Client: My target is a glutathione S-transferase N-terminal domain-containing protein from Euryhalocaulis: MTGLTLLYTDTSPYARKVRIVALEKGLDLELQATPPLGDPSNLQQANPLGKVPALVADGETFYDSPVICEYLDTLASPHLIPAEGQSRFRVLRLQALVDGVLDAAVAMRIERMREESLHWDVWFDRYRRAIMRSLDEMDRRASDEIAGRMDLGAIGAAVATGYLDFRWPDIEWRRGRPALSEAIDALSVRDSFKATLPPDNA

The starting design is a 75-residue minibinder: MKFKGNNLSEKEKEEFLDYIEYVIKNPTLLEMFKVYAKGFELLHYYKNKDPEFVKRLKKALKRMEEKTGVREYHI

Predicted structure:
Amino acid sequence: MTGLTLLYTDTSPYARKVRIVALEKGLDLELQATPPLGDPSNLQQANPLGKVPALVADGETFYDSPVICEYLDTLASPHLIPAEGQSRFRVLRLQALVDGVLDAAVAMRIERMREESLHWDVWFDRYRRAIMRSLDEMDRRASDEIAGRMDLGAIGAAVATGYLDFRWPDIEWRRGRPALSEAIDALSVRDSFKATLPPDNA
Amino acid sequence: MKFKGNNLSEKEKEEFLDYIEYVIKNPTLLEMFKVYAKGFELLHYYKNKDPEFVKRLKKALKRMEEKTGVREYHI
Repeated sequence: MTGLTLLYTDTSPYARKVRIVALEKGLDLELQATPPLGDPSNLQQANPLGKVPALVADGETFYDSPVICEYLDTLASPHLIPAEGQSRFRVLRLQALVDGVLDAAVAMRIERMREESLHWDVWFDRYRRAIMRSLDEMDRRASDEIAGRMDLGAIGAAVATGYLDFRWPDIEWRRGRPALSEAIDALSVRDSFKATLPPDNA
Repeated sequence: MKFKGNNLSEKEKEEFLDYIEYVIKNPTLLEMFKVYAKGFELLHYYKNKDPEFVKRLKKALKRMEEKTGVREYHI
């Protein structure tokens, strides 16, 4: 199936989730690099929030990344989101947690781009603590909800920790979290994860 | 920015490349982000329509990154 275009950037972790989902399902995404801060009209037309990722499929658009991932999941096997029951909500809960980690990490990234005299350390501290608690929760649940799994929650966990490696290495997410570390290492050897790593010099 | 739409005349293609050089010499974050947004839109539009323009545009955008230290990515 052609006709799937993803407006994205190589450094967006939310777009990376979408790209991994598509690769794991054998879906062919046309990738269109779309830096958002210059307010390009094609992005604003596809997503009124002006953010990547946005998916264009048969003249219709989808956003944000969880909706895009669920849409793609309907198009082919294997299914990465359980159809029903408590297993579905455990996957969705983990997906929401990892998006929250990404939201905090991105918010800190954007704040860091401001002039240093404008930085508000209180918000950095609050975001950092939320990330640390969330990493602890992921480690606690790693054996049951991440290790050996290929679903949207496990994908999100690997993307979130990879983003911390990329932009926030001083967070040292692996320290004290051996179950999470092992589970993420096992996922990271997959071709879909290797093919979507952010650029080294970004 | 005066470059509306993607179907540029040959003159407009040259004007956009010249504008990138102007922004390199007179950099502001807003104008650099606008150049990146439009530049990537044009790279996509012309990738199978005008490969020579794509090559020149990629070179110009890379030059802007190198001279200003500002990349197209925010996250």

Where does it sit?

Consultant: The binder's second helix lies along target residues E30 to N42. Its C-terminal loop, residues 71 to 75, reaches toward target T9 to Y14, V106, M113, Y163 and R167. Every structure here, and every gain, loss or lack of change, is a computational estimate rather than a measurement.

Client: What does F40→N + E41→L do to the binder?

Consultant: Predicted affinity decreases sharply. In the starting helix, F40 rests against target A33 and P35, and E41 against target N42. The mutant cannot be placed reliably, but a small polar asparagine plausibly covers that alanine and proline poorly.

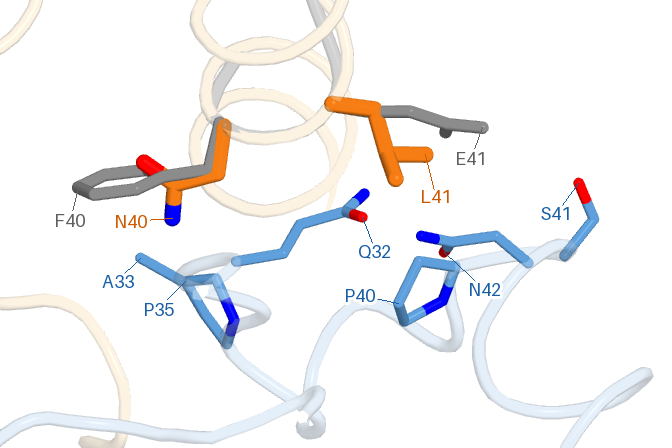
F40→N + E41→L overlaid on the earlier pose near target A33, P35 and N42, with old side chains gray, new ones orange and target residues blue. Only one of the repeated predictions is pictured each time, with dashes for its possible hydrogen bonds; some don't hold up in repeat predictions, and the text doesn't count them.

Client: And E41→S + E72→I?

Consultant: Predicted binding is greatly reduced. E41 originally touches target N42, and the loop's E72 meets target P35. With no dependable pose, neither replacement can be singled out.

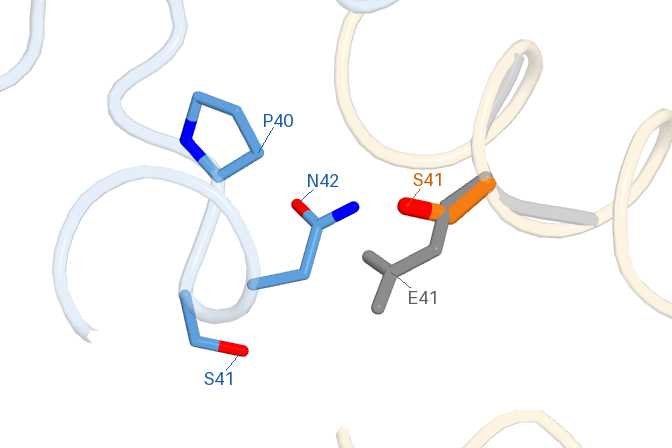
E41→S overlaid on the earlier pose, beside target P40, S41 and N42.

Client: What about K34→L + K47→R?

Consultant: This is expected to be a much weaker binder. On the helix, K34 only grazes target G38, while K47 forms a salt bridge with target E30. Arginine keeps the charge and the new pose is uncertain, so the contacts leave this loss unexplained.

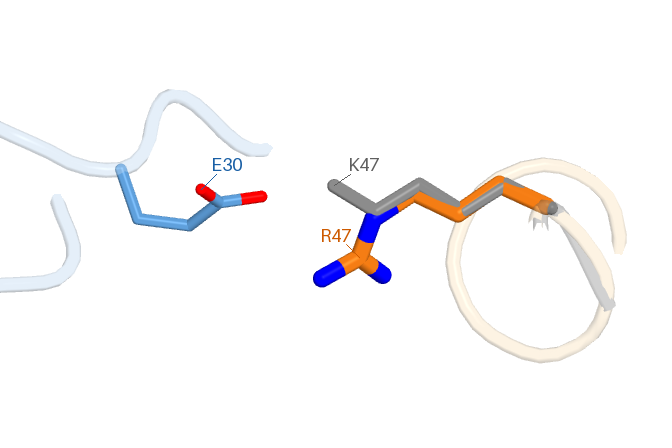
K47→R overlaid on the earlier pose, beside target E30.

Client: How does E41→Q + I75→H fare?

Consultant: Predicted affinity decreases steeply, with no trustworthy pose. The terminal I75 nestles among target S12, P13, Y14 and V106, its backbone hydrogen-bonding to target Y163 and R167. Histidine may fit that pocket poorly, though position 41 also loses its charge.

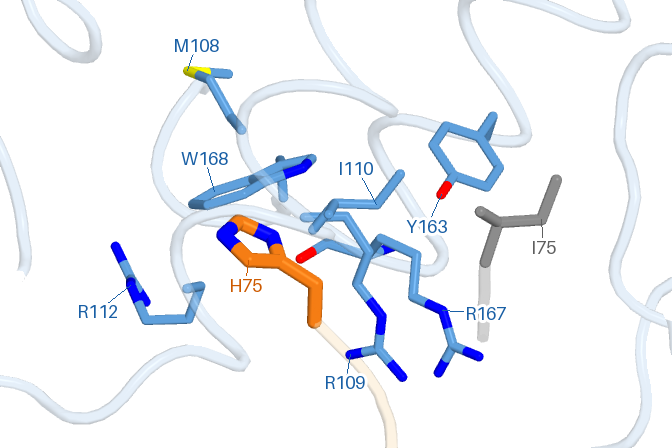
I75→H overlaid on the earlier pose, near target R109, Y163 and R167.

Client: And F33→V + F40→W?

Consultant: Predicted binding is reduced, and the placement is unclear. Valine may be too short to replace F33 against target L37, or tryptophan too bulky over target A33 and P35.

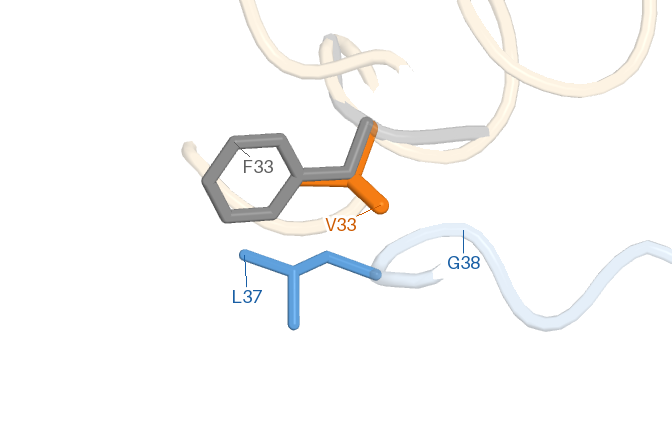
F33→V overlaid on the earlier pose, near target L37 and G38.

Client: What happens with E41→K + I75→F?

Consultant: A far weaker binder is expected. The charge reverses beside target N42, and a ring replaces the branched side chain against target V106. Either could hurt, but the new contacts are unresolved.

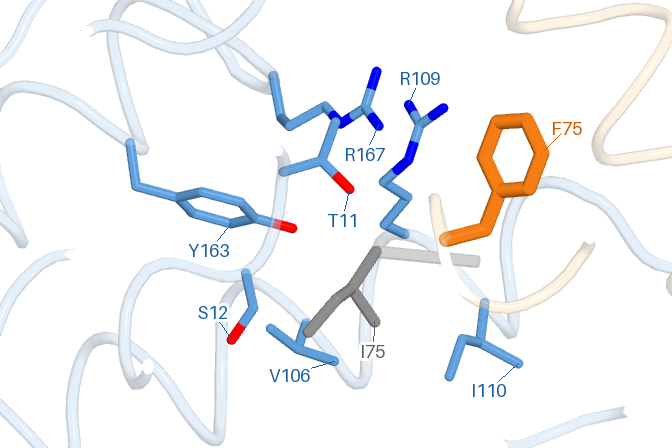
I75→F among target S12, V106, Y163 and R167.

Client: And E41→I + E72→D?

Consultant: Predicted affinity decreases. Isoleucine removes a polar group beside target N42, and aspartate shortens the reach toward target P35. Without a settled pose, both are only possible causes.

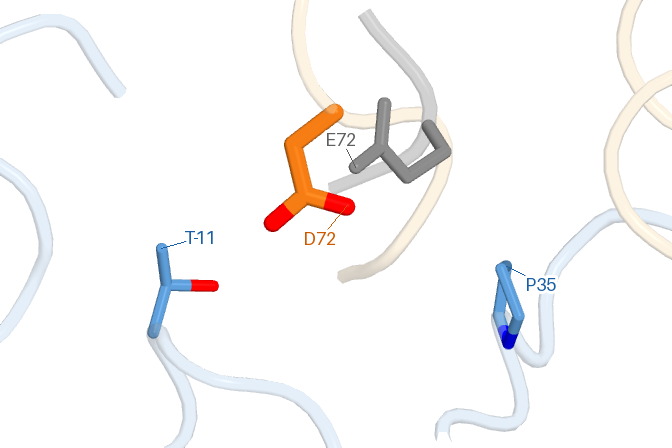
E72→D overlaid on the earlier pose, near target T11 and P35.

Client: What about R71→L + Y73→K?

Consultant: Predicted binding is strongly reduced, so the start remains the working design. R71 leans on target A202, and Y73 on target T9, D10 and T11. The replacements may unseat the loop, although its new position is unknown.

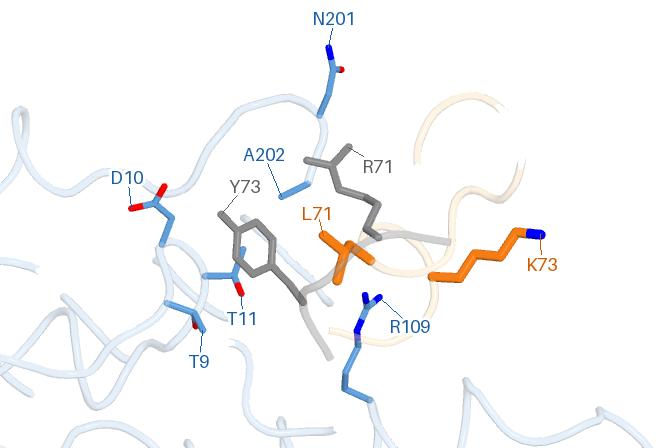
R71→L + Y73→K overlaid on the earlier pose, near target T9, D10, T11 and A202.

Client: And E72→K + Y73→F?

Consultant: Predicted affinity increases greatly, and this becomes the working design. Position 72 trades contact with target P35 for a backbone hydrogen bond to target R109. Position 73 leaves target T9 to T11 and just brushes target L37 and M113. Binder H74 loses target M113 but gains target P35 and a backbone hydrogen bond to target R167. The loop seems to reseat, through either replacement or both.

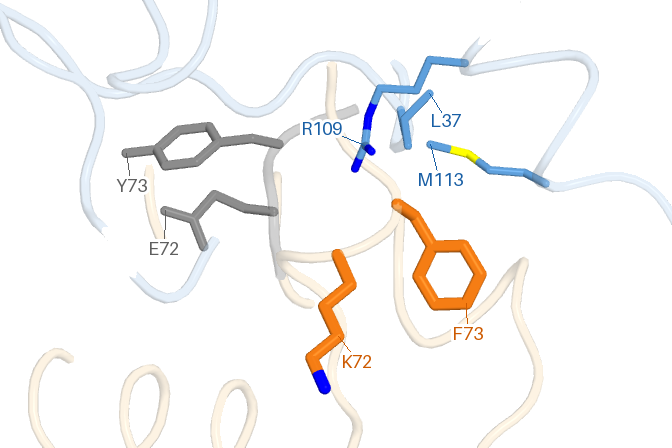
E72→K + Y73→F near target L37, R109 and M113, with the old binder overlaid on the new pose.

Client: What does H44→Q + K72→W do?

Consultant: Predicted binding is much reduced, with no reliable placement. Glutamine removes the H44 ring that touches and hydrogen-bonds to target Q32. Bulky tryptophan might also disturb the loop's backbone bond to target R109.

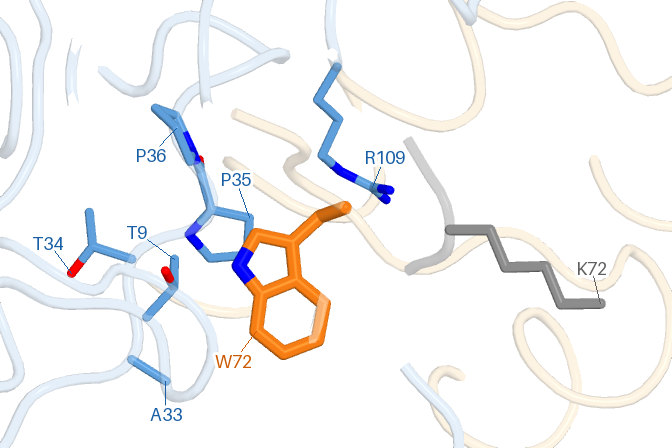
K72→W overlaid on the earlier pose, near target P35 and R109.

Client: And F33→L + I75→A?

Consultant: Predicted affinity decreases heavily. Both side chains shrink, probably giving less cover to target L37 and the pocket at target Y14 and V106, though the pose is too uncertain to confirm it.

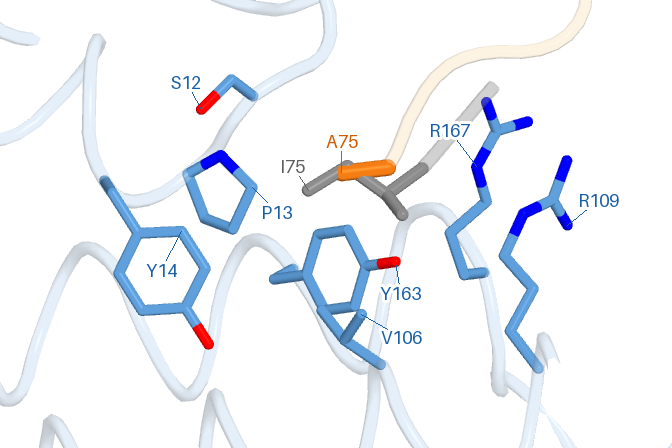
I75→A among target S12, P13, Y14 and V106.

Client: How about K72→Y + I75→M?

Consultant: This mutant is expected to bind far more weakly. K72 and I75 both make backbone hydrogen bonds, to target R109 and to target Y163 and R167 respectively. No clear pose emerges; their side chains may help position that backbone.

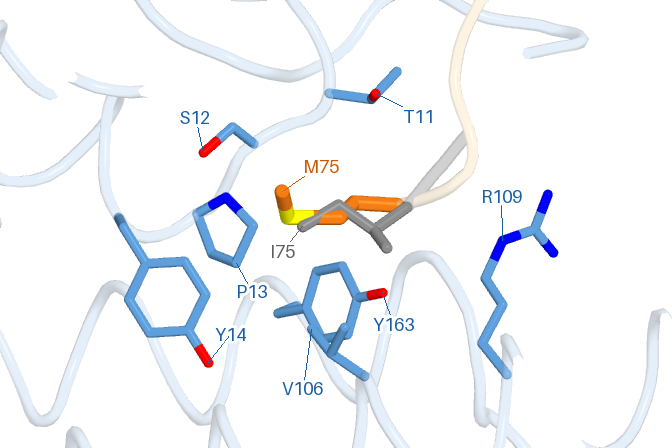
I75→M among target S12, Y14, V106 and Y163.

Client: And R71→Q + I75→M?

Consultant: Predicted binding is sharply reduced, and the arrangement is uncertain. Glutamine cannot keep the salt bridge that R71 now forms with target D10, and flexible methionine may fill the I75 pocket less snugly.

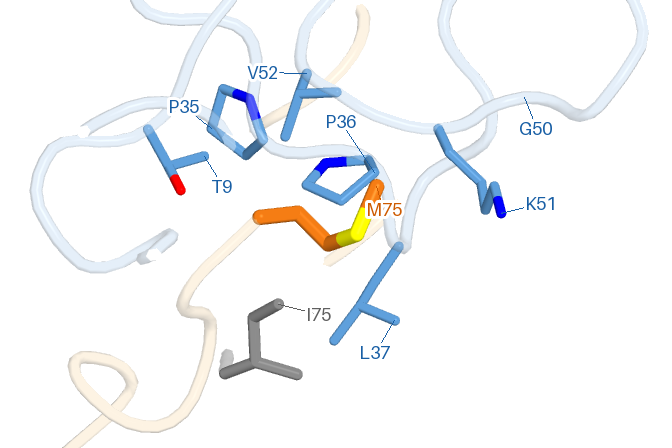
I75→M overlaid on the earlier pose, near target P35, L37 and K51.

Client: What about F33→W + H74→Q?

Consultant: Predicted binding is improved, and both replacements join the working design. W33 keeps contact with target L37 and adds target M113. Q74 gives up histidine's contacts with target P35, P36 and L37 but retains backbone hydrogen bonds to target R109 and R167. The larger ring may add nonpolar contact, though its effect is not isolated.

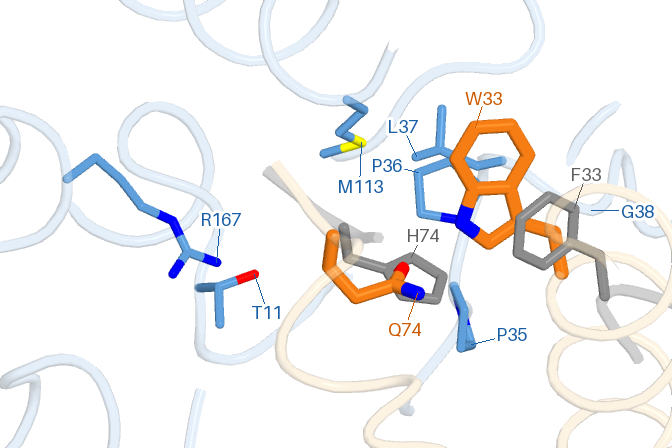
F33→W + H74→Q near target P35, L37, M113 and R167.

Client: And F40→L + F73→R?

Consultant: Predicted affinity decreases greatly. L40 keeps target P35 but loses target A33, and binder E41 loses hydrogen bonds to the backbone of target S41 and N42. R73, like F73, only skims the target, which suggests the trouble lies in the helix.

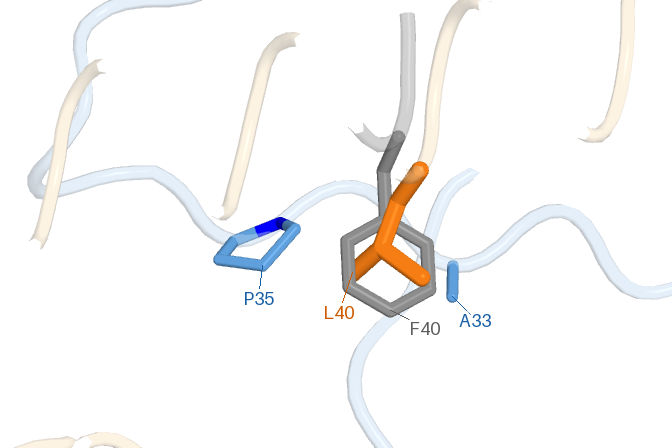
F40→L beside target A33 and P35.

Client: How does A37→V + R71→Q fare?

Consultant: A much weaker binder is expected, without a convincing pose. A37 sits against target P35, G38 and P40, where valine may crowd. R71 touches target A202, hydrogen-bonds to target N201 and makes a salt bridge with target D10 that glutamine cannot supply.

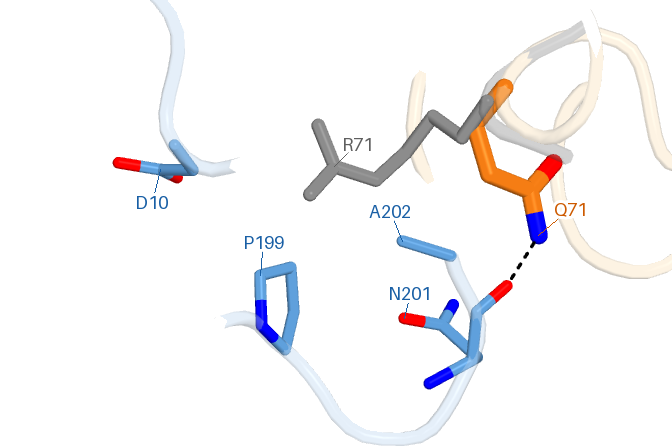
R71→Q near target D10, N201 and A202.

Client: And F40→Y + H44→W?

Consultant: Predicted affinity increases, making this the working design. Y40 preserves contact with target A33 and P35. W44 still touches and hydrogen-bonds to target Q32, and extends onto target T5 and E30. Broader coverage of these strands is a plausible reason, though tyrosine may contribute.

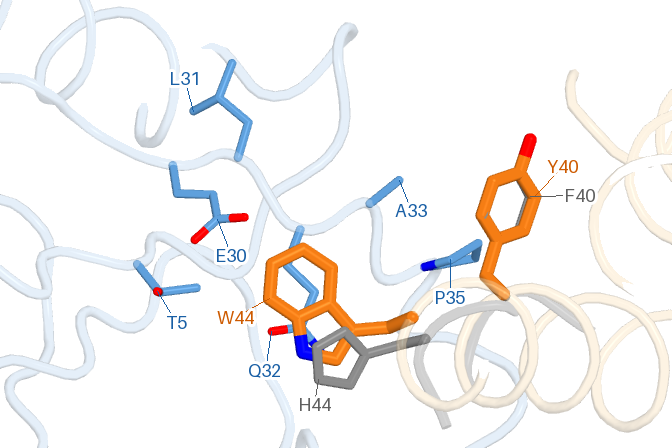
F40→Y + H44→W against target T5, E30, Q32, A33 and P35.

Client: What about W33→M + Y36→D?

Consultant: Predicted binding is reduced. M33 still meets target L37, but D36 scarcely reaches target P35, where Y36 rests, and binder I75 loses target P13. New hydrogen bonds from binder E41 to target S41 and binder Q74 to target T11 apparently do not compensate.

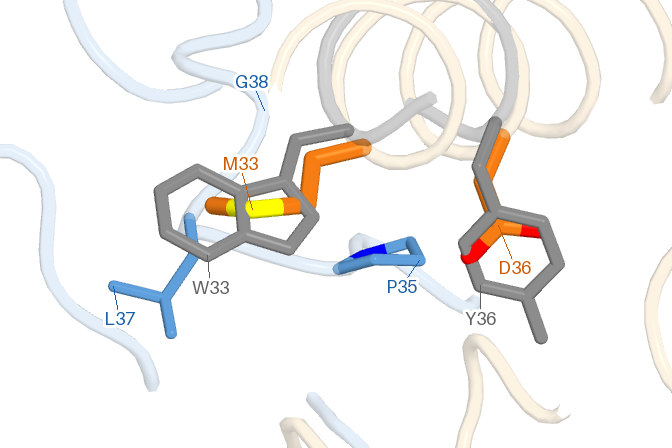
W33→M + Y36→D near target P35, L37 and G38.

Client: Which design is best overall?

Consultant: The one carrying F33→W + F40→Y + H44→W + E72→K + Y73→F + H74→Q. It has a confidently modelled interface and is expected to be a far stronger binder than the start.

Its sequence is: MKFKGNNLSEKEKEEFLDYIEYVIKNPTLLEMWKVYAKGYELLWYYKNKDPEFVKRLKKALKRMEEKTGVRKFQI

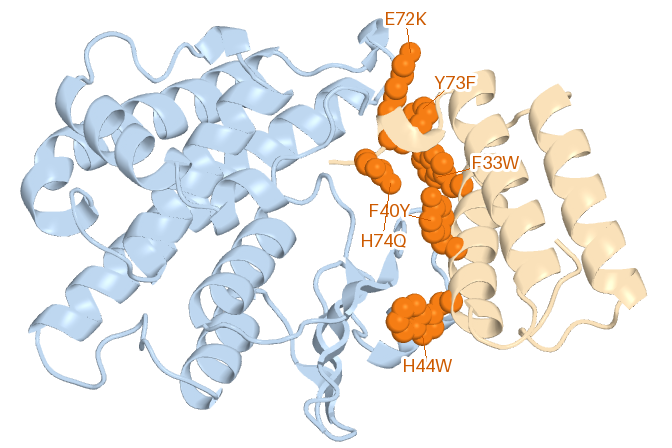
The final complex, with the target pale blue, the binder pale orange and side chains that differ from the start as orange spheres.

Client: So what does this target want from a binder?

Consultant: The replacements come in pairs, so individual preferences are inferences. On the helix, the predictions favor aromatics: W33 on target L37, Y36 on target P35, tyrosine or phenylalanine at 40 over target A33 and P35, and W44 across target T5, E30 and Q32. They also favor keeping small A37, E41 beside target N42, and K47 paired with target E30.

In the loop, they favor R71 for target D10, F73 against target M113, and K72, Q74 and I75 presenting backbone groups to target R109, Y163 and R167, with isoleucine filling the terminal pocket.

They argue against shrinking the helix aromatics, enlarging A37, placing tryptophan at 40 or aromatics at 72, and putting a positive charge at 73. Every mutant replacing E41, R71 or I75 has lower predicted affinity, so those are best retained.